User: The target is a winged helix-turn-helix transcriptional regulator from Opitutae: MKQPNLPETHLEAWRRYYVSFWRIFAAIEADLQAAGLPSLSWYDALYELYLAPDRHLRMSELARSALLSRSGLTRLVDKLEKEKLIERKSCPVDGRVQHAVLTDKGVEVLRKIWPVYRAGIAKYFAAHLSDDEAQEFARLMSKVVSAMEQMPGAPACEKNKKLPE
The starting design is an 81-residue minibinder: NIYDAATRVLDIVEAGPNDDSEELLEEIEEIVEEVEEELEEMDPDDIDPNDDMVLEFMKFLYNEYADMIERAEERRRREQQ

Backbone model:
């Protein structure tokens, strides 16, 4: 079976993408660790709940939204509950259905993480791009993501860049 | 920590192939194995979900570097002919 055509220009663009992603990600994680704050995996889970109606999601919905394995998500949810950032509650309609509910303490943790995360986005990513370059980058990445969402079995795409102020 | 390990691996890959590449590929493999063993020895409840992602990224980088070495060797053979 022949390998798909992969021009050098496209391979170089792919390398620039994953190198920049990793270096920015690692820098932000280091900033969070230095501030004594949880990793971005905690932020992502708490933020999904924050966006959800009444800060409730079924456990199955939270699992589908995360980019984590099912066992990884279960361990994360257990940690979040132990820290009282979320609560598990039975659905009033069907007691077998469990919901994750974001607590006020969970919101406070989100609000502590966001300034560090925002500052990292600003200094590691945004400061190096013009307005036109940022717009073109967003357009190009959206083009790729939209194409992937049309593929069978594509991962869910999350809208997770917004935090109420 | 695991982020330092992955950053070392990325630094090697980004520098590209050189005369020490076979030894560097072995170093990457050793780093991956050490991280795997560390995670296996940890209480599963202590493992951060990002740790799995970082480990998979390092395995991806191992394969990328191996491919870069192979392509560099093919170029050398062609230049000798």
């Amino acid at each position: 079976m022949k390998q798909p055509n992969l021009p050098e220009t496209h391979l170089e663009a792919w390398r620039r993408y994953y190198v920049s992603f990793w270096r920015i990600f690692a820098a932000i994680e280091a900033d969070l660790q230095a501030a004594g704050l949880p990793s971005l995996s905690w932020y992502d889970a708490l933020y999904e709940l924050y966006l959800a109606p009444d800060r409730h999601l079924r456990m199955s919905e939270l699992a589908r939204s995360a980019l984590l394995s099912r066992s990884g998500l279960t361990r994360l949810v257990d940690k979040l509950e132990k820290e009282k950032l979320i609560e598990r509650k039975s659905c009033p309609v069907d007691g077998r259905v469990q919901h994750a509910v974001l607590t006020d303490k969970g919101v406070e943790v989100l609000r502590k993480i966001w300034p560090v995360y925002r500052a990292g986005i600003a200094k590691y990513f945004a400061a190096h791009l013009s307005d036109d370059e940022a717009q073109e980058f967003a357009r190009l990445m959206s083009k790729v993501v939209s194409a992937m969402e049309q593929m069978p079995g594509a991962p869910a795409c999350e809208k997770n860049k917004k935090l109420p102020e | 920590n695991i982020y330092d390990a992955a950053t070392r691996v990325l630094d090697i890959v980004e520098a590209g192939p050189n005369d020490d590449s076979e030894e560097l590929l072995e170093e990457i493999e050793e780093i991956v194995e050490e991280v795997e063993e560390e995670l296996e020895e940890m209480d599963p409840d202590d493992i951060d979900p990002n740790d799995d992602m970082v480990l998979e990224f390092m395995k991806f980088l191992y394969n990328e570097y191996a491919d870069m070495i192979e392509r560099a060797e093919e170029r050398r053979r062609r230049e000798q002919q």
What does the site look like?

Advisor: It is mostly helical. Binder helix 1 lies against target W22 and R23, helix 3 covers target Y18, W22 and F25, and the loop before helix 3 reaches target R75 and K79. Every structure and outcome here is a computed prediction, with no binding measurements behind it.

User: Does F57M make this a better binder?

Advisor: No, it is predicted to make a worse one, so the starting design remains the incumbent. In helix 3, methionine still meets target Y18 and W22, but binder Y3, A6 and T7 lose their contacts with that tryptophan. The phenylalanine ring may help hold it in place for helix 1.

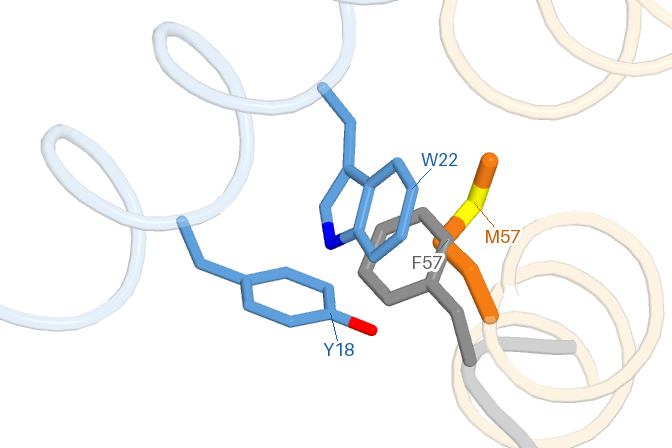
F57M beside target Y18 and W22, with the old side chain gray, the new one orange and target residues blue. In every panel, a dashed line is a polar contact in that particular model; the text follows the consensus of the predictions, so the two can differ.

User: Do N1D, L10F and D52F together help, hurt or make no difference?

Advisor: They hurt badly in the prediction. In the incumbent, binder L10 rests against target W22 and R23, while binder N1 and D52 only graze target Q33 and R75, respectively. The variant cannot be placed reliably, and no single change can take the blame.

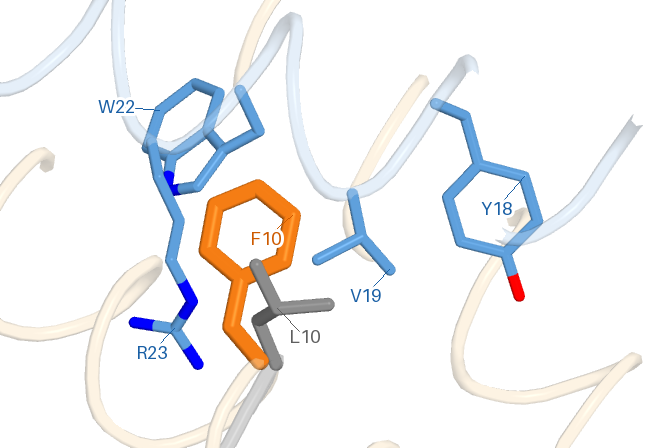
L10F laid onto the earlier design's pose, near target Y18, V19, W22 and R23.

User: What does D52L alone do to complex formation?

Advisor: Complex formation is predicted to be disfavoured. The helix 3 aspartate only brushes target R75, and with leucine the pose becomes uncertain. Losing a negative charge near that arginine is a plausible cause.

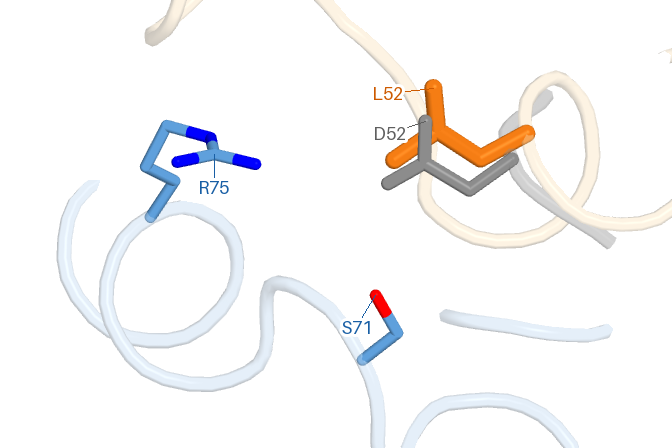
D52L near target S71 and R75.

User: Does the L10V variant bind less well than the incumbent?

Advisor: No, it is predicted to bind far better and becomes the incumbent. This helix 1 position trades contact with target R23 for target V19 while keeping target W22. The shorter side chain may let the helix settle more comfortably. Elsewhere, binder N50 gains a hydrogen bond to target S41, and the binder's loop gives up some backbone hydrogen bonds to target R75 and K79.

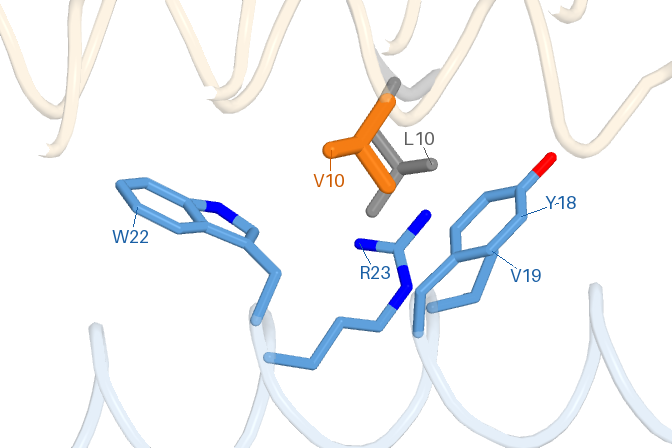
L10V among target Y18, V19, W22 and R23.

User: Do M53F, E64G and R71Q improve the binder?

Advisor: No, this helix 3 set is predicted to make it worse. Binder F53 keeps target F25 and adds target F21. However, glycine loses the glutamate's hydrogen bond and packing with target Y18, and glutamine loses the arginine's salt bridge to target E8 and contact with target L11. Glycine also tends to loosen helices, but the trial does not separate these effects.

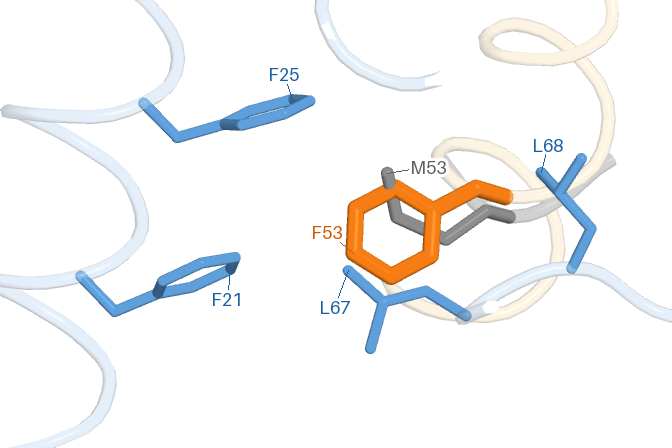
M53F near target F21, F25, L67 and L68.

User: How does T7D rate: helpful, harmful or neutral?

Advisor: It is computed to be very harmful. Both side chains hydrogen-bond to target W22 from helix 1, and the loss of binder E14's contact with target V19 hardly explains so large a drop. Perhaps a charge is costly to tuck against the aromatic ring.

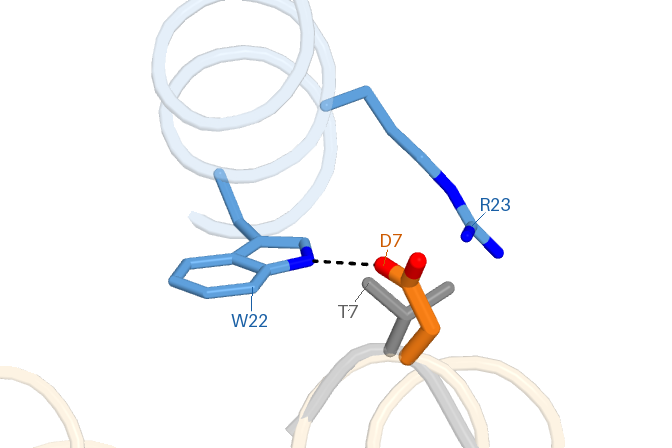
T7D beside target W22 and R23.

User: Predict the effect of T7S, D11F and F60Y on complex formation.

Advisor: It is predicted to be strongly disfavoured, and no dependable pose emerges. In the incumbent, binder T7 hydrogen-bonds to target W22, binder D11 forms a salt bridge with target R23, and binder F60 lies against target W14 and Y18. Phenylalanine cannot keep that salt bridge, but any of the changes could be responsible.

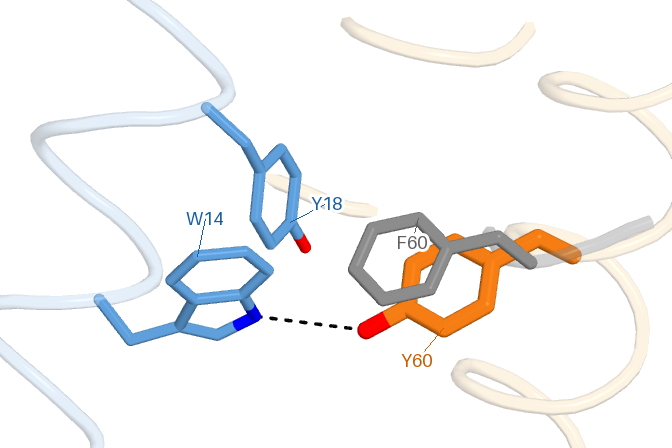
F60Y beside target W14 and Y18.

User: Does a variant with E14V, D52E and M53W bind less well than the incumbent?

Advisor: No, it is expected to bind about as well, and the incumbent stays. Binder V14 keeps target V19 but gives up a salt bridge to target R23. Binder E52 retains the aspartate's salt bridge to target R75 and adds hydrogen bonds to target S69 and S71. Binder W53 spreads beyond target F25 to target F21, W22 and L67. Gains and losses may cancel.

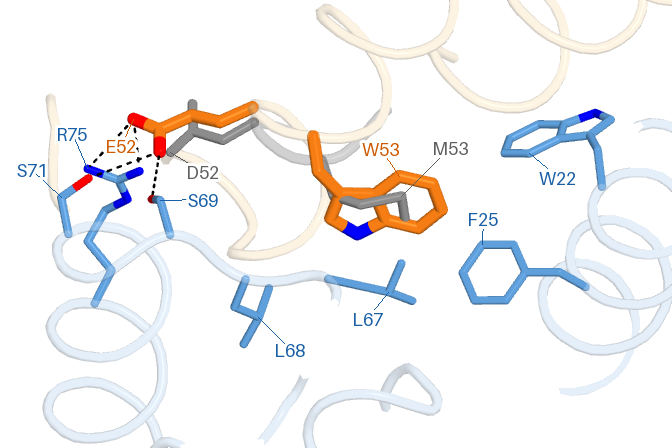
D52E and M53W with target W22, F25, L67, S69, S71 and R75.

User: Is the binder better with N50S?

Advisor: No, it is modelled as worse. Near the start of helix 3, the asparagine hydrogen-bonds to target E29 and S41. Serine, probably too short to span them, only skims target S39 and S41.

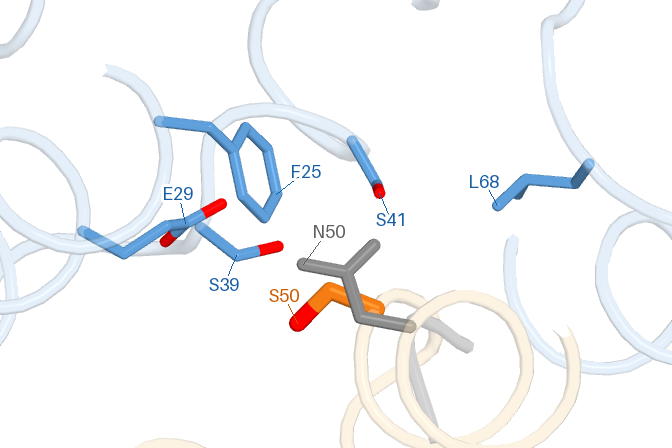
N50S near target E29, S39 and S41.

User: Does D46L help, hurt or do neither?

Advisor: It is predicted to hurt. Either residue makes only glancing contact with target K79 from the binder's loop, so the contacts do not explain the result. Aspartate may simply suit the loop's shape or the nearby positive charge better.

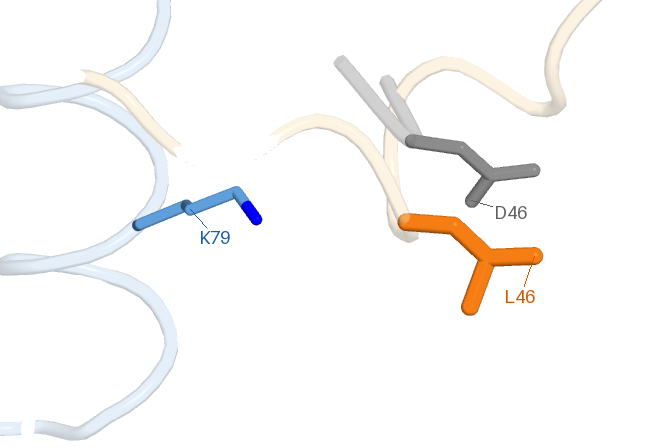
D46L near target K79.

User: How does F60L affect complex formation?

Advisor: The prediction strongly disfavours it. The phenylalanine in helix 3 sits against target W14 and Y18, whereas leucine makes no lasting contact, and binder E64 also stops packing against that tyrosine. This aromatic patch seems to need the reach and flat face of a ring.

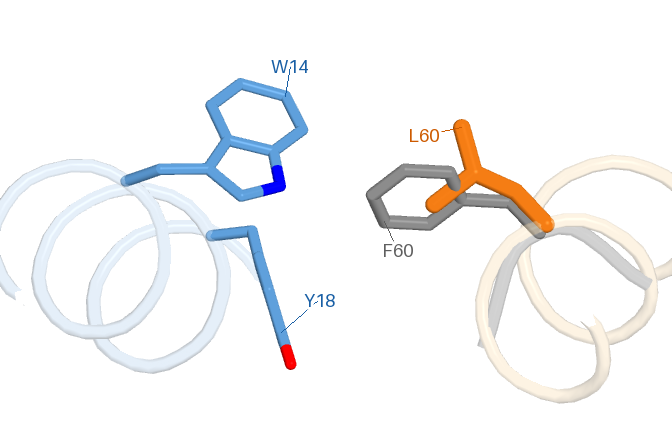
F60L beside target W14 and Y18.

User: Does V10I weaken binding relative to the incumbent?

Advisor: Yes, predicted binding is far weaker. Isoleucine keeps target V19 and W22 and adds target Y18, but binder I47 and P49 lose their packing against target R75 and K79, respectively. Even an extra carbon here may shift the binder enough to disturb distant contacts.

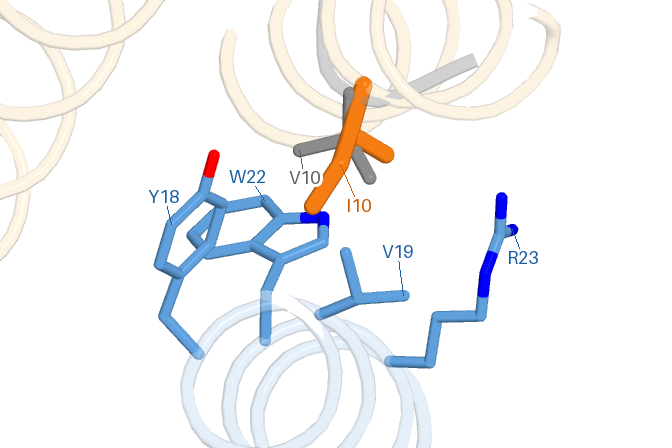
V10I among target Y18, V19, W22 and R23.

User: Does R71Y make a better binder?

Advisor: No, it is predicted to be about the same and is not kept. The helix 3 arginine forms a salt bridge with target E8 and touches target L11, while tyrosine scarcely reaches either. Removing a positive charge near target R15 may offset that loss.

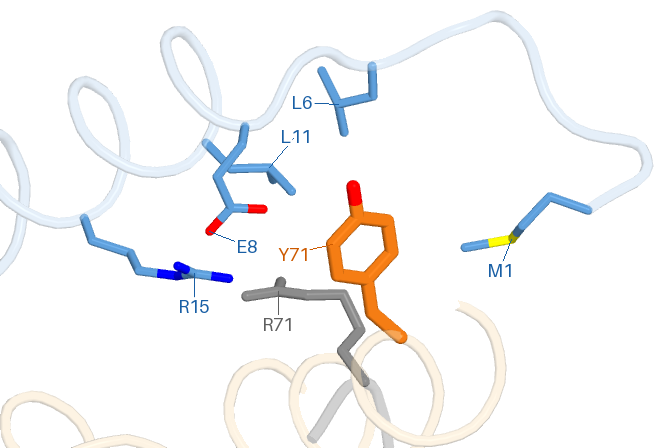
R71Y near target E8, L11 and R15.

User: Is D48T helpful, harmful or neutral?

Advisor: It is very harmful, by the prediction. The loop aspartate lightly touches target S39 and K79, and threonine holds no stable contact. Binder Y3 also loses target F25, and binder P49 loses target K79, suggesting that the aspartate helps position the binder as a whole.

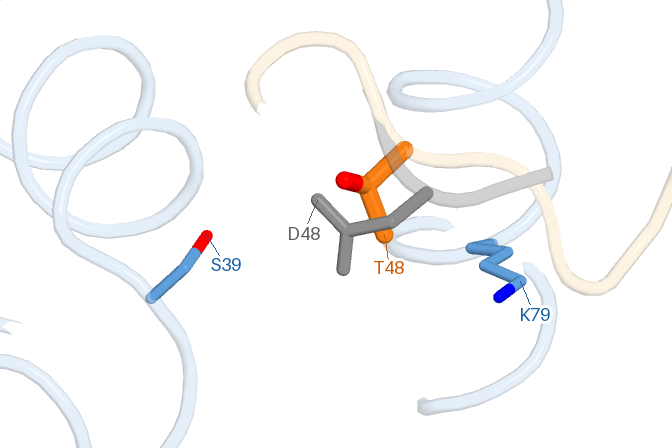
D48T near target S39 and K79.

User: What is the outlook for complex formation with M53F alone?

Advisor: It is predicted to be favoured, and this variant becomes the incumbent. Methionine touches target F25, while phenylalanine also reaches target F21 and L67, apparently filling that hydrophobic patch more fully. The earlier setback in combination therefore points to E64G, R71Q or both.

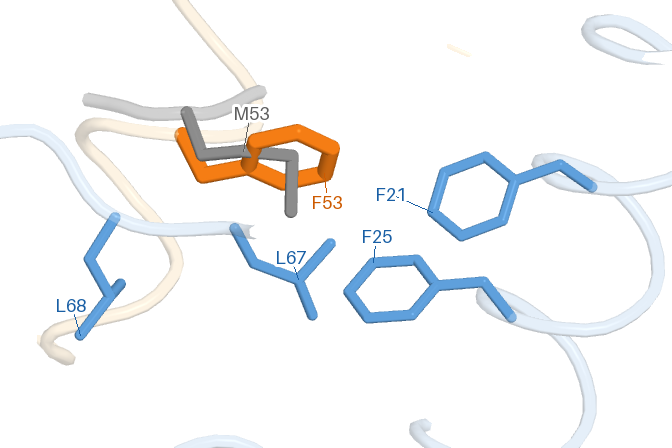
M53F with target F21, F25, L67 and L68.

User: Does the V10Y variant bind less well than this incumbent?

Advisor: Yes, it is expected to bind far less well. Valine fits against target V19 and W22, while the tyrosine variant has no reliable placement. That is consistent with a space too tight for a large ring.

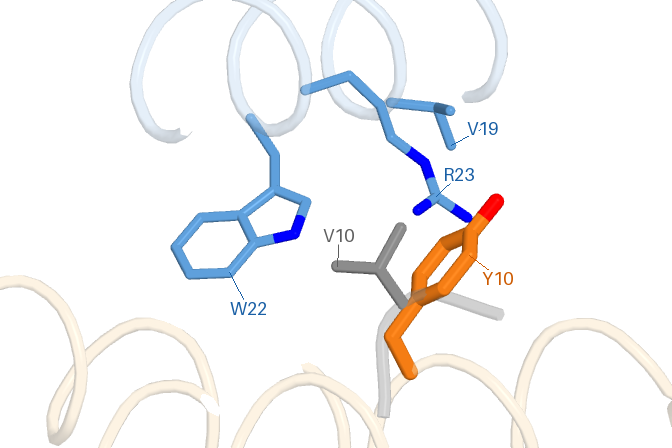
V10Y near target V19, W22 and R23.

User: Does P49A improve the binder?

Advisor: No, it is computed to make little difference, so the incumbent stays. At the start of helix 3, proline leans on target L76 and K79, whereas alanine only grazes target S41, L68, G72 and L76. The proline's packing appears dispensable.

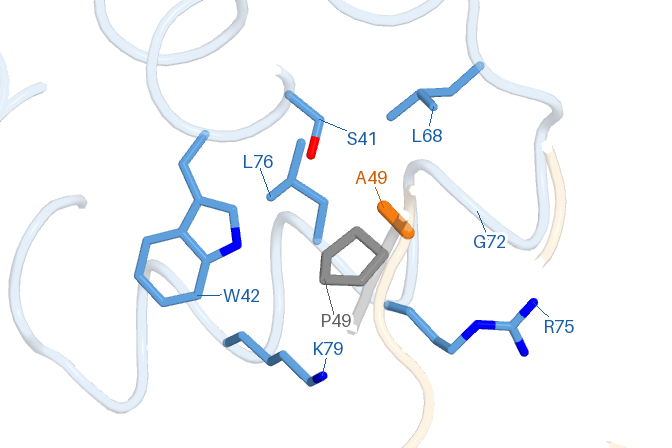
P49A near target S41, L68, G72, L76 and K79.

User: Does P49A together with M58L and I69A help, hurt or do neither?

Advisor: The set is predicted to help and becomes the incumbent. Binder A49 rests on target L68 in place of the proline's contacts with target L76 and K79, and binder D48 gains a hydrogen bond to target W42. Binder positions 58 and 69, in helix 3, make no persistent target contact before or after. Since P49A alone is neutral, the gain seems to need at least one of the other changes, perhaps acting through the binder's own fold.

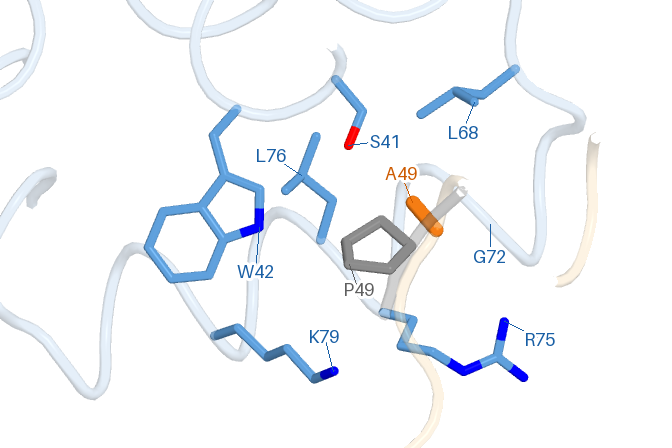
P49A with target W42, L68, L76 and K79.

User: Which design is best overall?

Advisor: The one carrying L10V, P49A, M53F, M58L and I69A, which has a confidently modelled interface and is predicted to bind far better than the start: NIYDAATRVVDIVEAGPNDDSEELLEEIEEIVEEVEEELEEMDPDDIDANDDFVLEFLKFLYNEYADMAERAEERRRREQQ

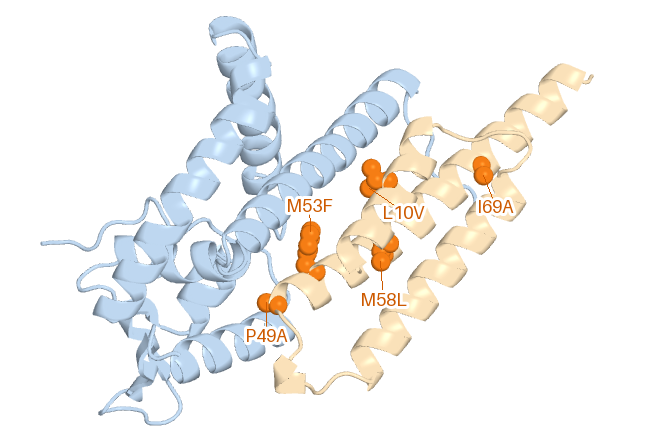
The whole final complex, with the target pale blue, the binder pale orange and side chains that differ from the start as orange spheres.

User: What does this target want from a binder?

Advisor: The predictions favour a close hydrophobic fit over its aromatic residues. That means a compact valine at binder position 10 against target V19 and W22, and phenylalanines at binder positions 53, 57 and 60, facing target F21 and F25, target W22, and target W14 and Y18, respectively.

Around that core, they favour threonine at binder position 7 to hydrogen-bond with target W22, asparagine at 50 to reach target E29 and S41, and acidic side chains at 46, 48 and 52, near target R75 and K79. Binder positions 49 and 71 look more tolerant. The predictions argue against extra bulk at 10, aspartate at 7, a shorter side chain at 50, and giving up those acidic groups or the rings at 57 and 60.